A surface that mixes charged and nonpolar groups poses a chemical problem: a binder must cover the greasy patches without stripping water from charges it cannot pair. The target here, a DUF1795 domain-containing protein from Leptospira, offered such a surface, and the binder was a 123-residue nanobody. All structures and binding outcomes were computational estimates, and none was measured.

Target sequence: MNRVLFILLIFSVFTSLSTSPENKKEPHSPLNLIIPFDWFPMEPFAGGIFAAKNYNESASVLITRKELIEPVDQGALNKELQMGIIDSIKKGNGRILEFGESEVASRPAFRVHYKDKGSNLHILHITLFKENVMYGIMFFCMGTDPGKRYDVQKMVKKAYFRVDA

Starting nanobody: QLQLVESGGGLVQAGGSLRLSCTASGFTNIMGWFRQGPGKEREFVASISRYLRDINYADSVKGRFTISRDNAKNTLYLQMNSLKSEDTAVYYCAAGKSVFAILPEREKRYDYWGKGTRVTVSS

Modelled complex:
């Protein structure tokens, strides 16, 4: 995958004019993945806090973190929030293929599988909340649903929040 | 259909201040202010998201204008200080369904629009 095209596609969905990498601080209770042997960490992009790609670059992952200014009900079943995430993806030039509620890192989560309209890029975007923070896990694959990959399924199933105390 | 009603426009001397309000008839995620000066295209002024710390200003108003919102009242505000004659415009409230502020300066990011309130800054 062309890294420039990849970065631009991610940037168009989650970029804000006022958002800058320099304003991001170390996460208080960061979301973590157990990374497979054939995946390698890379520099986070698009304001993310963690990124990795597999050995042949057929799949990658980005973790994002955004502080909330107003608490969100932990139910993750807030239909307005789910609809707003879907609308953001559509306005970012994504075509929604499937979405639903799930559980990730022992928390309610909202997952959306979508395709970039301008390419063969598929994204699995998972949103969940801890305290006053919205976390995103985004998996990227060319031509196929990232959620059908065994390595992606294992990372999602084993995702966890670090225990600080 | 969501309704947006602006208020607070009027005549003010250069260097003065005004506060615009916009009341929404229901739930909104992103909200913003746009303005259209005489003979000009409508331009972005400021935006604010509902949940995130995403506030954006046009360069021409940074440091002089402050956007805020009260979600309990479904109301958006624009505090305009140090007003200049070039701030003379019809100011429009805009709202959208998106949670993330993706290119908030673009009008197509907003699903609903108010009818506008006129601000005239005299020299």

Numbering ran sequentially along each chain, without an antibody scheme. In the starting model, binder Y51, L52 and R53 lay along a target strand and loop around K66 to I69. Binder S98, V99 and F100 met the target helix bearing G84, D87 and S88, while binder R109 and D111 reached its K91. Each mutant was compared with the parent sequence, meaning the best design up to that point.

## Mutant 1: R50W

Should R50W be adopted, the prediction was that the target would be held more weakly. Binder R50 had only grazed target I69, and the mutant could not be placed reliably on the target. A bulky indole may have disturbed the neighbouring binder residues, but so slight a contact did not explain the loss. Arginine stayed.

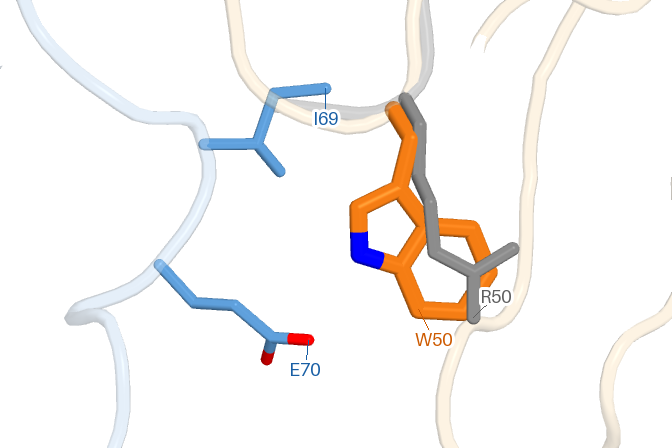
R50W near target I69 and E70, with the old side chain gray, the new one orange and target residues blue. Here and below, any dashes link polar atoms that lie close in one sampled model; the text goes by what most predictions agree on, which may be fewer bonds.

## Mutant 2: S98R/I102L

With S98R/I102L, the binder was expected to bind less tightly. Binder S98 had hydrogen-bonded to target D87 through both backbone and side chain, while I102 had rested against target V13 and S88. No dependable complex emerged, and this pair alone could not show which mutation was responsible. Neither was kept.

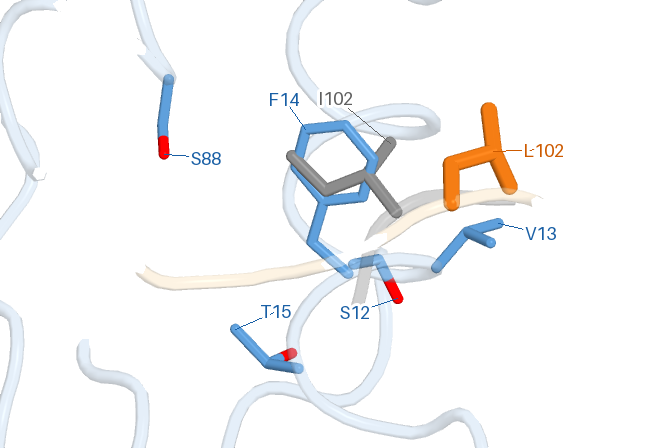
I102L with target V13, F14 and S88.

## Mutant 3: Y51R

The modelled interface after Y51R was plausibly less stable. Binder Y51 had shared a backbone hydrogen bond with target I69 and leaned on target V72 and L81. The mutant's placement was uncertain, but a charged guanidinium group probably suited those nonpolar neighbours poorly. The parent sequence stood.

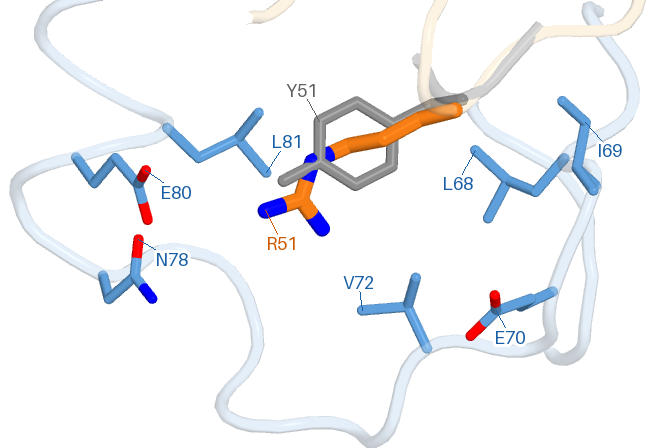
Y51R among target I69, V72 and L81.

## Mutant 4: S98N

Binding to the target under S98N was predicted to be roughly preserved. Asparagine kept the backbone hydrogen bond to target D87 but traded serine's side-chain bond for one to target K91, so the exchange may have balanced out. Elsewhere, binder I102 and R109 gained contacts with target K91, and binder N71 lost its bond to target E70. The mutation was not carried forward.

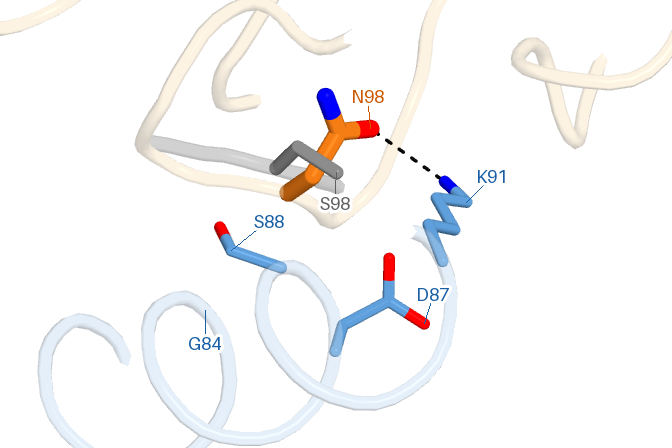
S98N beside target D87, S88 and K91.

## Mutant 5: D54S

D54S, when compared with the parent sequence, produced looser predicted binding. Binder D54 had merely brushed target S16 and S18, and the serine mutant gave no trustworthy bound arrangement. The contacts left this result unexplained, and aspartate was retained.

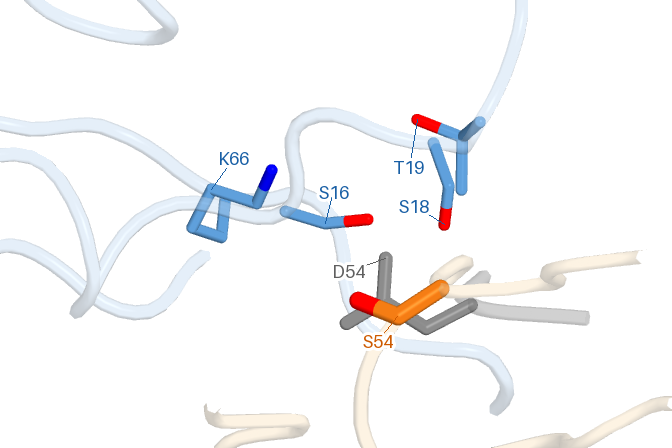
D54S near target S16, S18 and K66.

## Mutant 6: I102L

For this binder, I102L alone hindered computed binding. Isoleucine had touched target V13 and S88, whereas the leucine mutant had no well-defined position. Because these side chains are isomers, shape probably mattered more than hydrophobicity. The mutation was dropped, and its effect meant that the earlier S98R/I102L result could not be pinned on S98R.

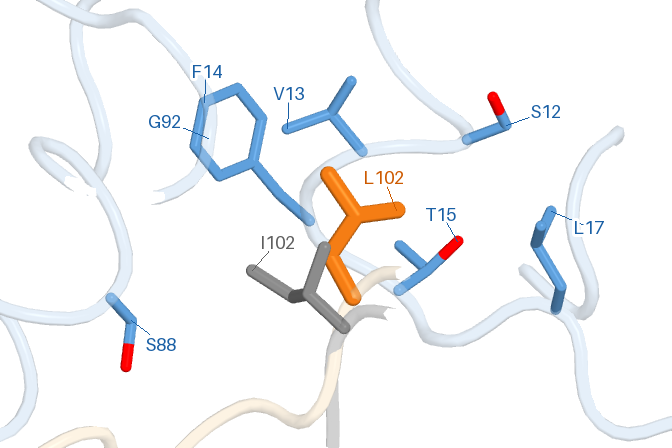
I102L with target V13, L17, S88 and G92.

## Mutant 7: R109V

Should R109V be adopted, the target was expected to be held more tightly. Arginine had hydrogen-bonded to the backbone of target K91, and valine bonded to that residue through its own backbone. Binder F100 exchanged target M134 for V13, while binder N71 and I102 lost contact with target E70 and S88, respectively. Removing a positive charge beside a lysine may have eased repulsion. This mutant became the parent sequence.

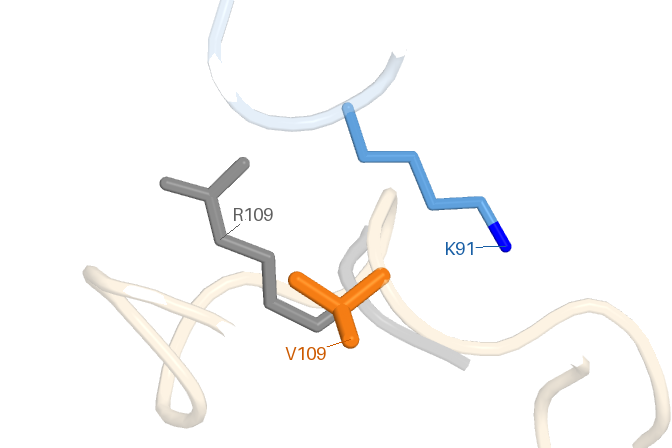
R109V beside target K91.

## Mutant 8: F27K/K108I

With F27K/K108I, the binder was expected to bind about as tightly. Binder K27 kept phenylalanine's contact with target E80 and added a salt bridge, while position 108 stayed at the fringe of target K91. Binder R53 regained a salt bridge to target E67, but F100 and I102 lost touch with target V13. Salt bridges often gain little once the cost of shedding water is paid, which may have applied here. Neither mutation was kept.

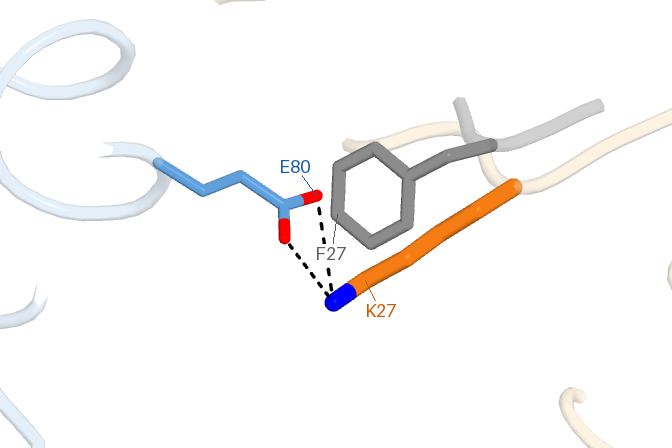
F27K beside target E80.

## Mutant 9: S98N/K108A

The computed interface after S98N/K108A was plausibly less stable. Binder S98 had hydrogen-bonded to target D87, and K108 had scarcely reached target K91. With no reliable model of the mutant complex, the loss could not be assigned to either mutation, especially as the earlier S98N result came from a different parent sequence. The pair was set aside.

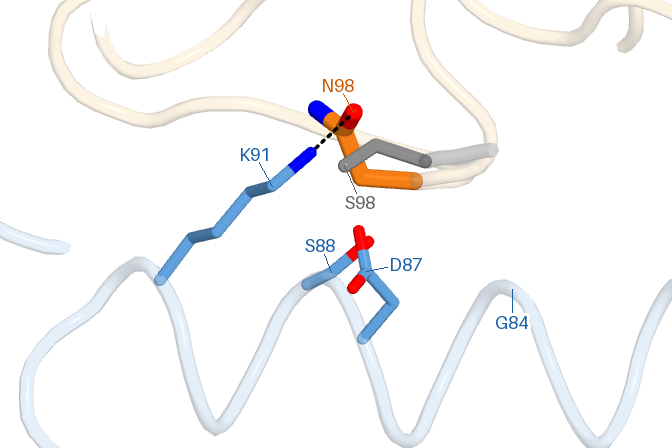
S98N with target G84, D87, S88 and K91.

## Mutant 10: F100A

Predicted binding to the target under F100A was impaired. Binder F100 had nestled against target V13, F14, L17 and S88. Alanine kept only the V13 contact and the backbone hydrogen bond to S88, suggesting that the ring contributed by burying nonpolar surface. Phenylalanine stayed.

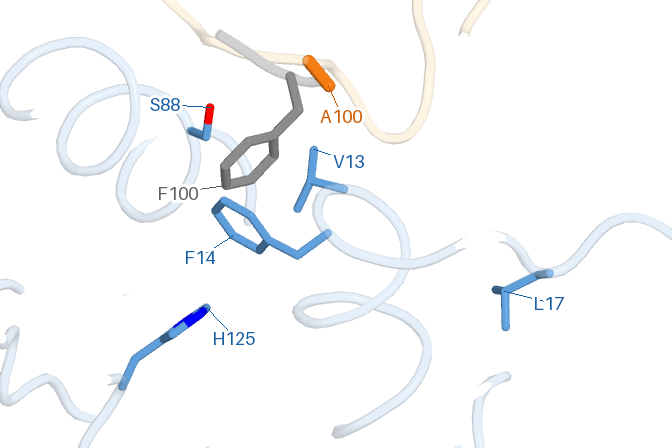
F100A among target V13, F14, L17 and S88.

## Mutant 11: F100H

F100H, set against the parent sequence, produced far looser modelled binding. Phenylalanine's hydrophobic contacts and backbone bond to target S88 gave way to a complex too uncertain to interpret. Histidine is aromatic but polar, and burying its nitrogens without partners may have cost more than the gap left by alanine. The mutation was discarded.

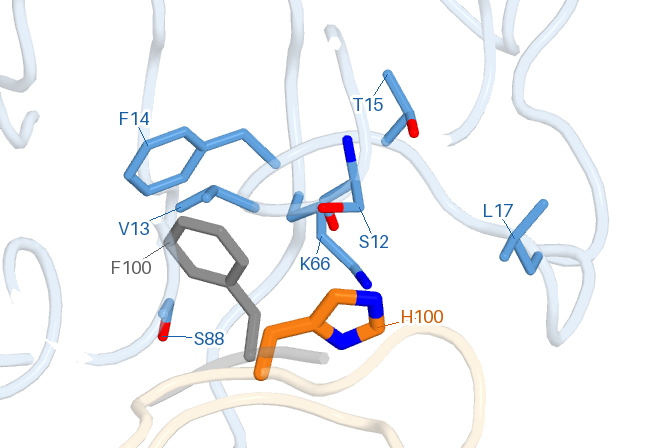
F100H near target V13, F14, L17 and S88.

## Mutant 12: I102W

For this binder, I102W was predicted to help binding greatly. In the parent sequence, I102 had contacted target S12 and V13 and made a backbone hydrogen bond to target S16. The binder now shifted, and tryptophan lay against target I89 and G92 in the helix and H125 in a strand. Binder R53 gained a salt bridge to target E67 and L103 reached target N2, although F100 left target V13.

Glycine leaves room on a helix surface, and the broad indole plausibly covered this patch as neither isoleucine nor leucine could. Part of the gain may also have come from the shift itself. I102W joined R109V in the parent sequence.

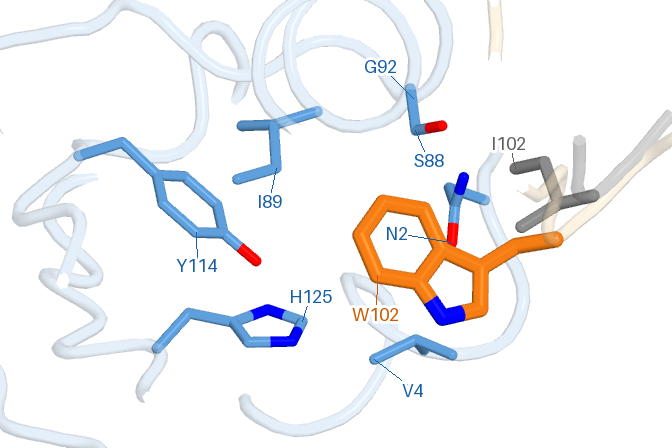
I102W with target I89, G92, Y114 and H125.

## Mutant 13: Y51I/K108A

Should Y51I/K108A be adopted, a tighter hold on the target was predicted. Binder I51 preserved the backbone hydrogen bond with target I69, but its side chain met target L68 where tyrosine had met L81. Position 108 remained marginal to target K91. A better nonpolar fit or the removal of a positive charge could have helped, but neither mutation was tested alone. Both entered the parent sequence.

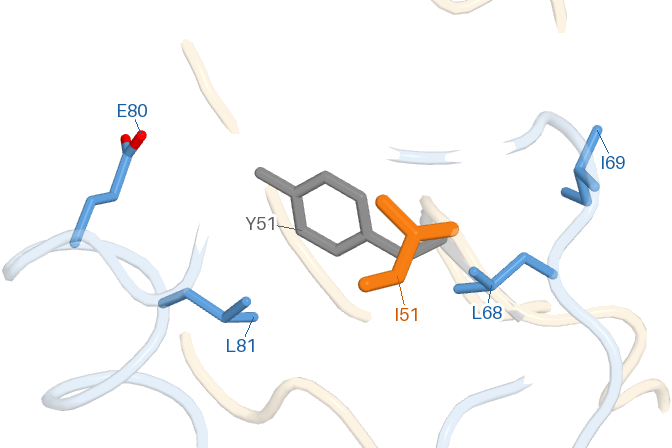
Y51I beside target L68, I69 and L81.

## Mutant 14: S98N

With S98N in this parent sequence, the binder was expected to bind far less tightly. Asparagine again gave up the side-chain hydrogen bond to target D87, but now touched target K91 without bonding to it. Binder K97 also lost contact with target D87. The missing compensation may explain why a mutation that had once been neutral was costly in this background. Serine was retained.

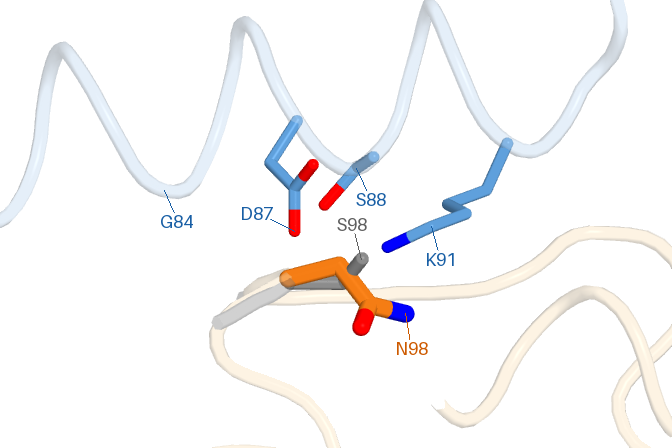
S98N near target D87, S88 and K91.

## Mutant 15: V99I/V109R

The predicted interface after V99I/V109R was plausibly far less stable. Binder I99 lost valine's contact with target L81 and its backbone hydrogen bond with target G84. R109 kept the backbone bond to target K91 and lay against that lysine. Binder W102 lost target I89, though I51 gained target L81 and F129.

An extra methyl group may have pried the loop from the helix, and arginine may have restored charge repulsion. Their shares could not be separated, and neither mutation was kept.

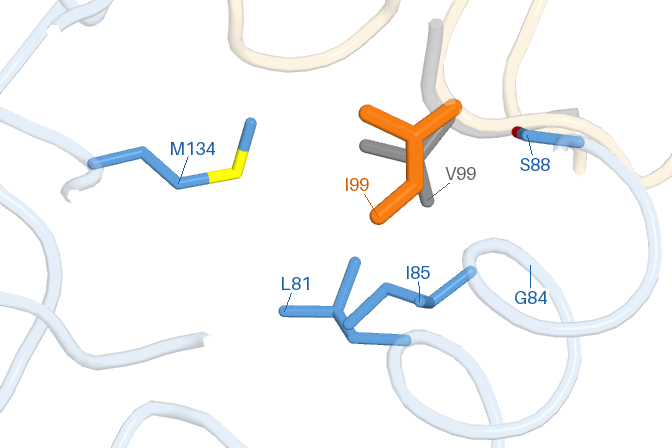
V99I among target L81, G84, I85 and S88.

## Mutant 16: R53N

Binding to the target under R53N was computed to be impaired. Asparagine kept the backbone hydrogen bond with target E67 but lost arginine's salt bridge to it and the contact with target I69. Both charge and length probably mattered here, so arginine stayed.

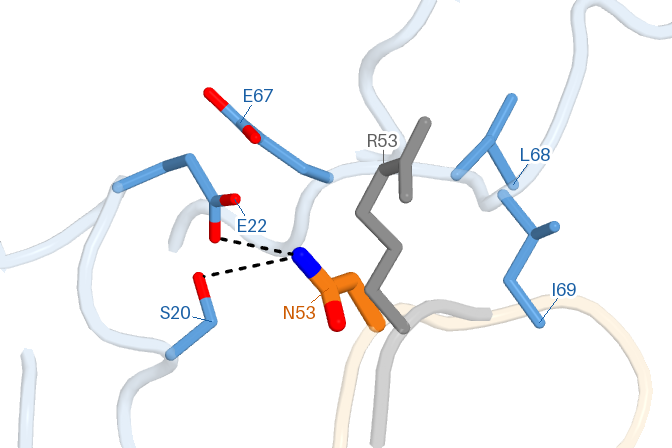
R53N beside target E67, L68 and I69.

## The preferred design and its interface

The best design overall was mutant 13, which carried Y51I/I102W/K108A/R109V relative to the start. Its predicted binding was far better than the starting nanobody's, and its interface was modelled with confidence.

Final sequence: QLQLVESGGGLVQAGGSLRLSCTASGFTNIMGWFRQGPGKEREFVASISRILRDINYADSVKGRFTISRDNAKNTLYLQMNSLKSEDTAVYYCAAGKSVFAWLPEREAVYDYWGKGTRVTVSS

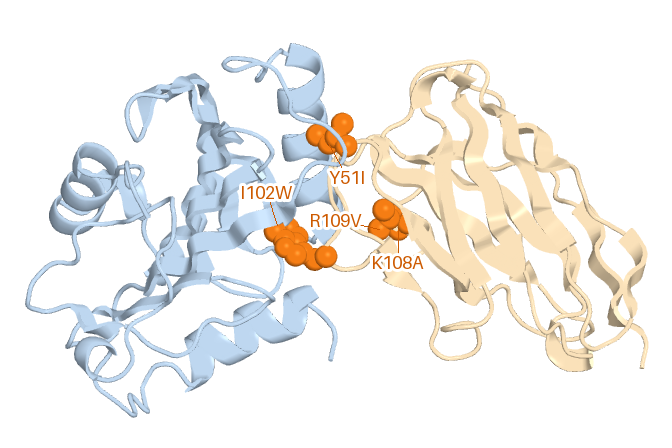
The whole final complex, with the target pale blue, the binder pale orange and side chains that differ from the start as orange spheres.

Along the target's strand and loop, the predictions favored backbone hydrogen bonds from binder positions 51 and 53 to target I69 and E67. Position 51 suited a largely nonpolar side chain, and 53 a long, positive one that could pair with the glutamate. Near target K91, they favored valine over arginine at binder 109, with binder D111 supplying a salt bridge.

Against the target helix, they favored a small hydrogen-bonding serine at binder 98, a nonpolar ring at 100 and a broad tryptophan at 102. Compact valine remained at 99, although its replacement was tested only in a pair. The changes to avoid were a positive charge at 51, a short neutral residue at 53, asparagine at 98, a small or polar residue at 100 and leucine at 102. R50W and D54S were also disfavored, so even binder residues with little direct contact were not free to change.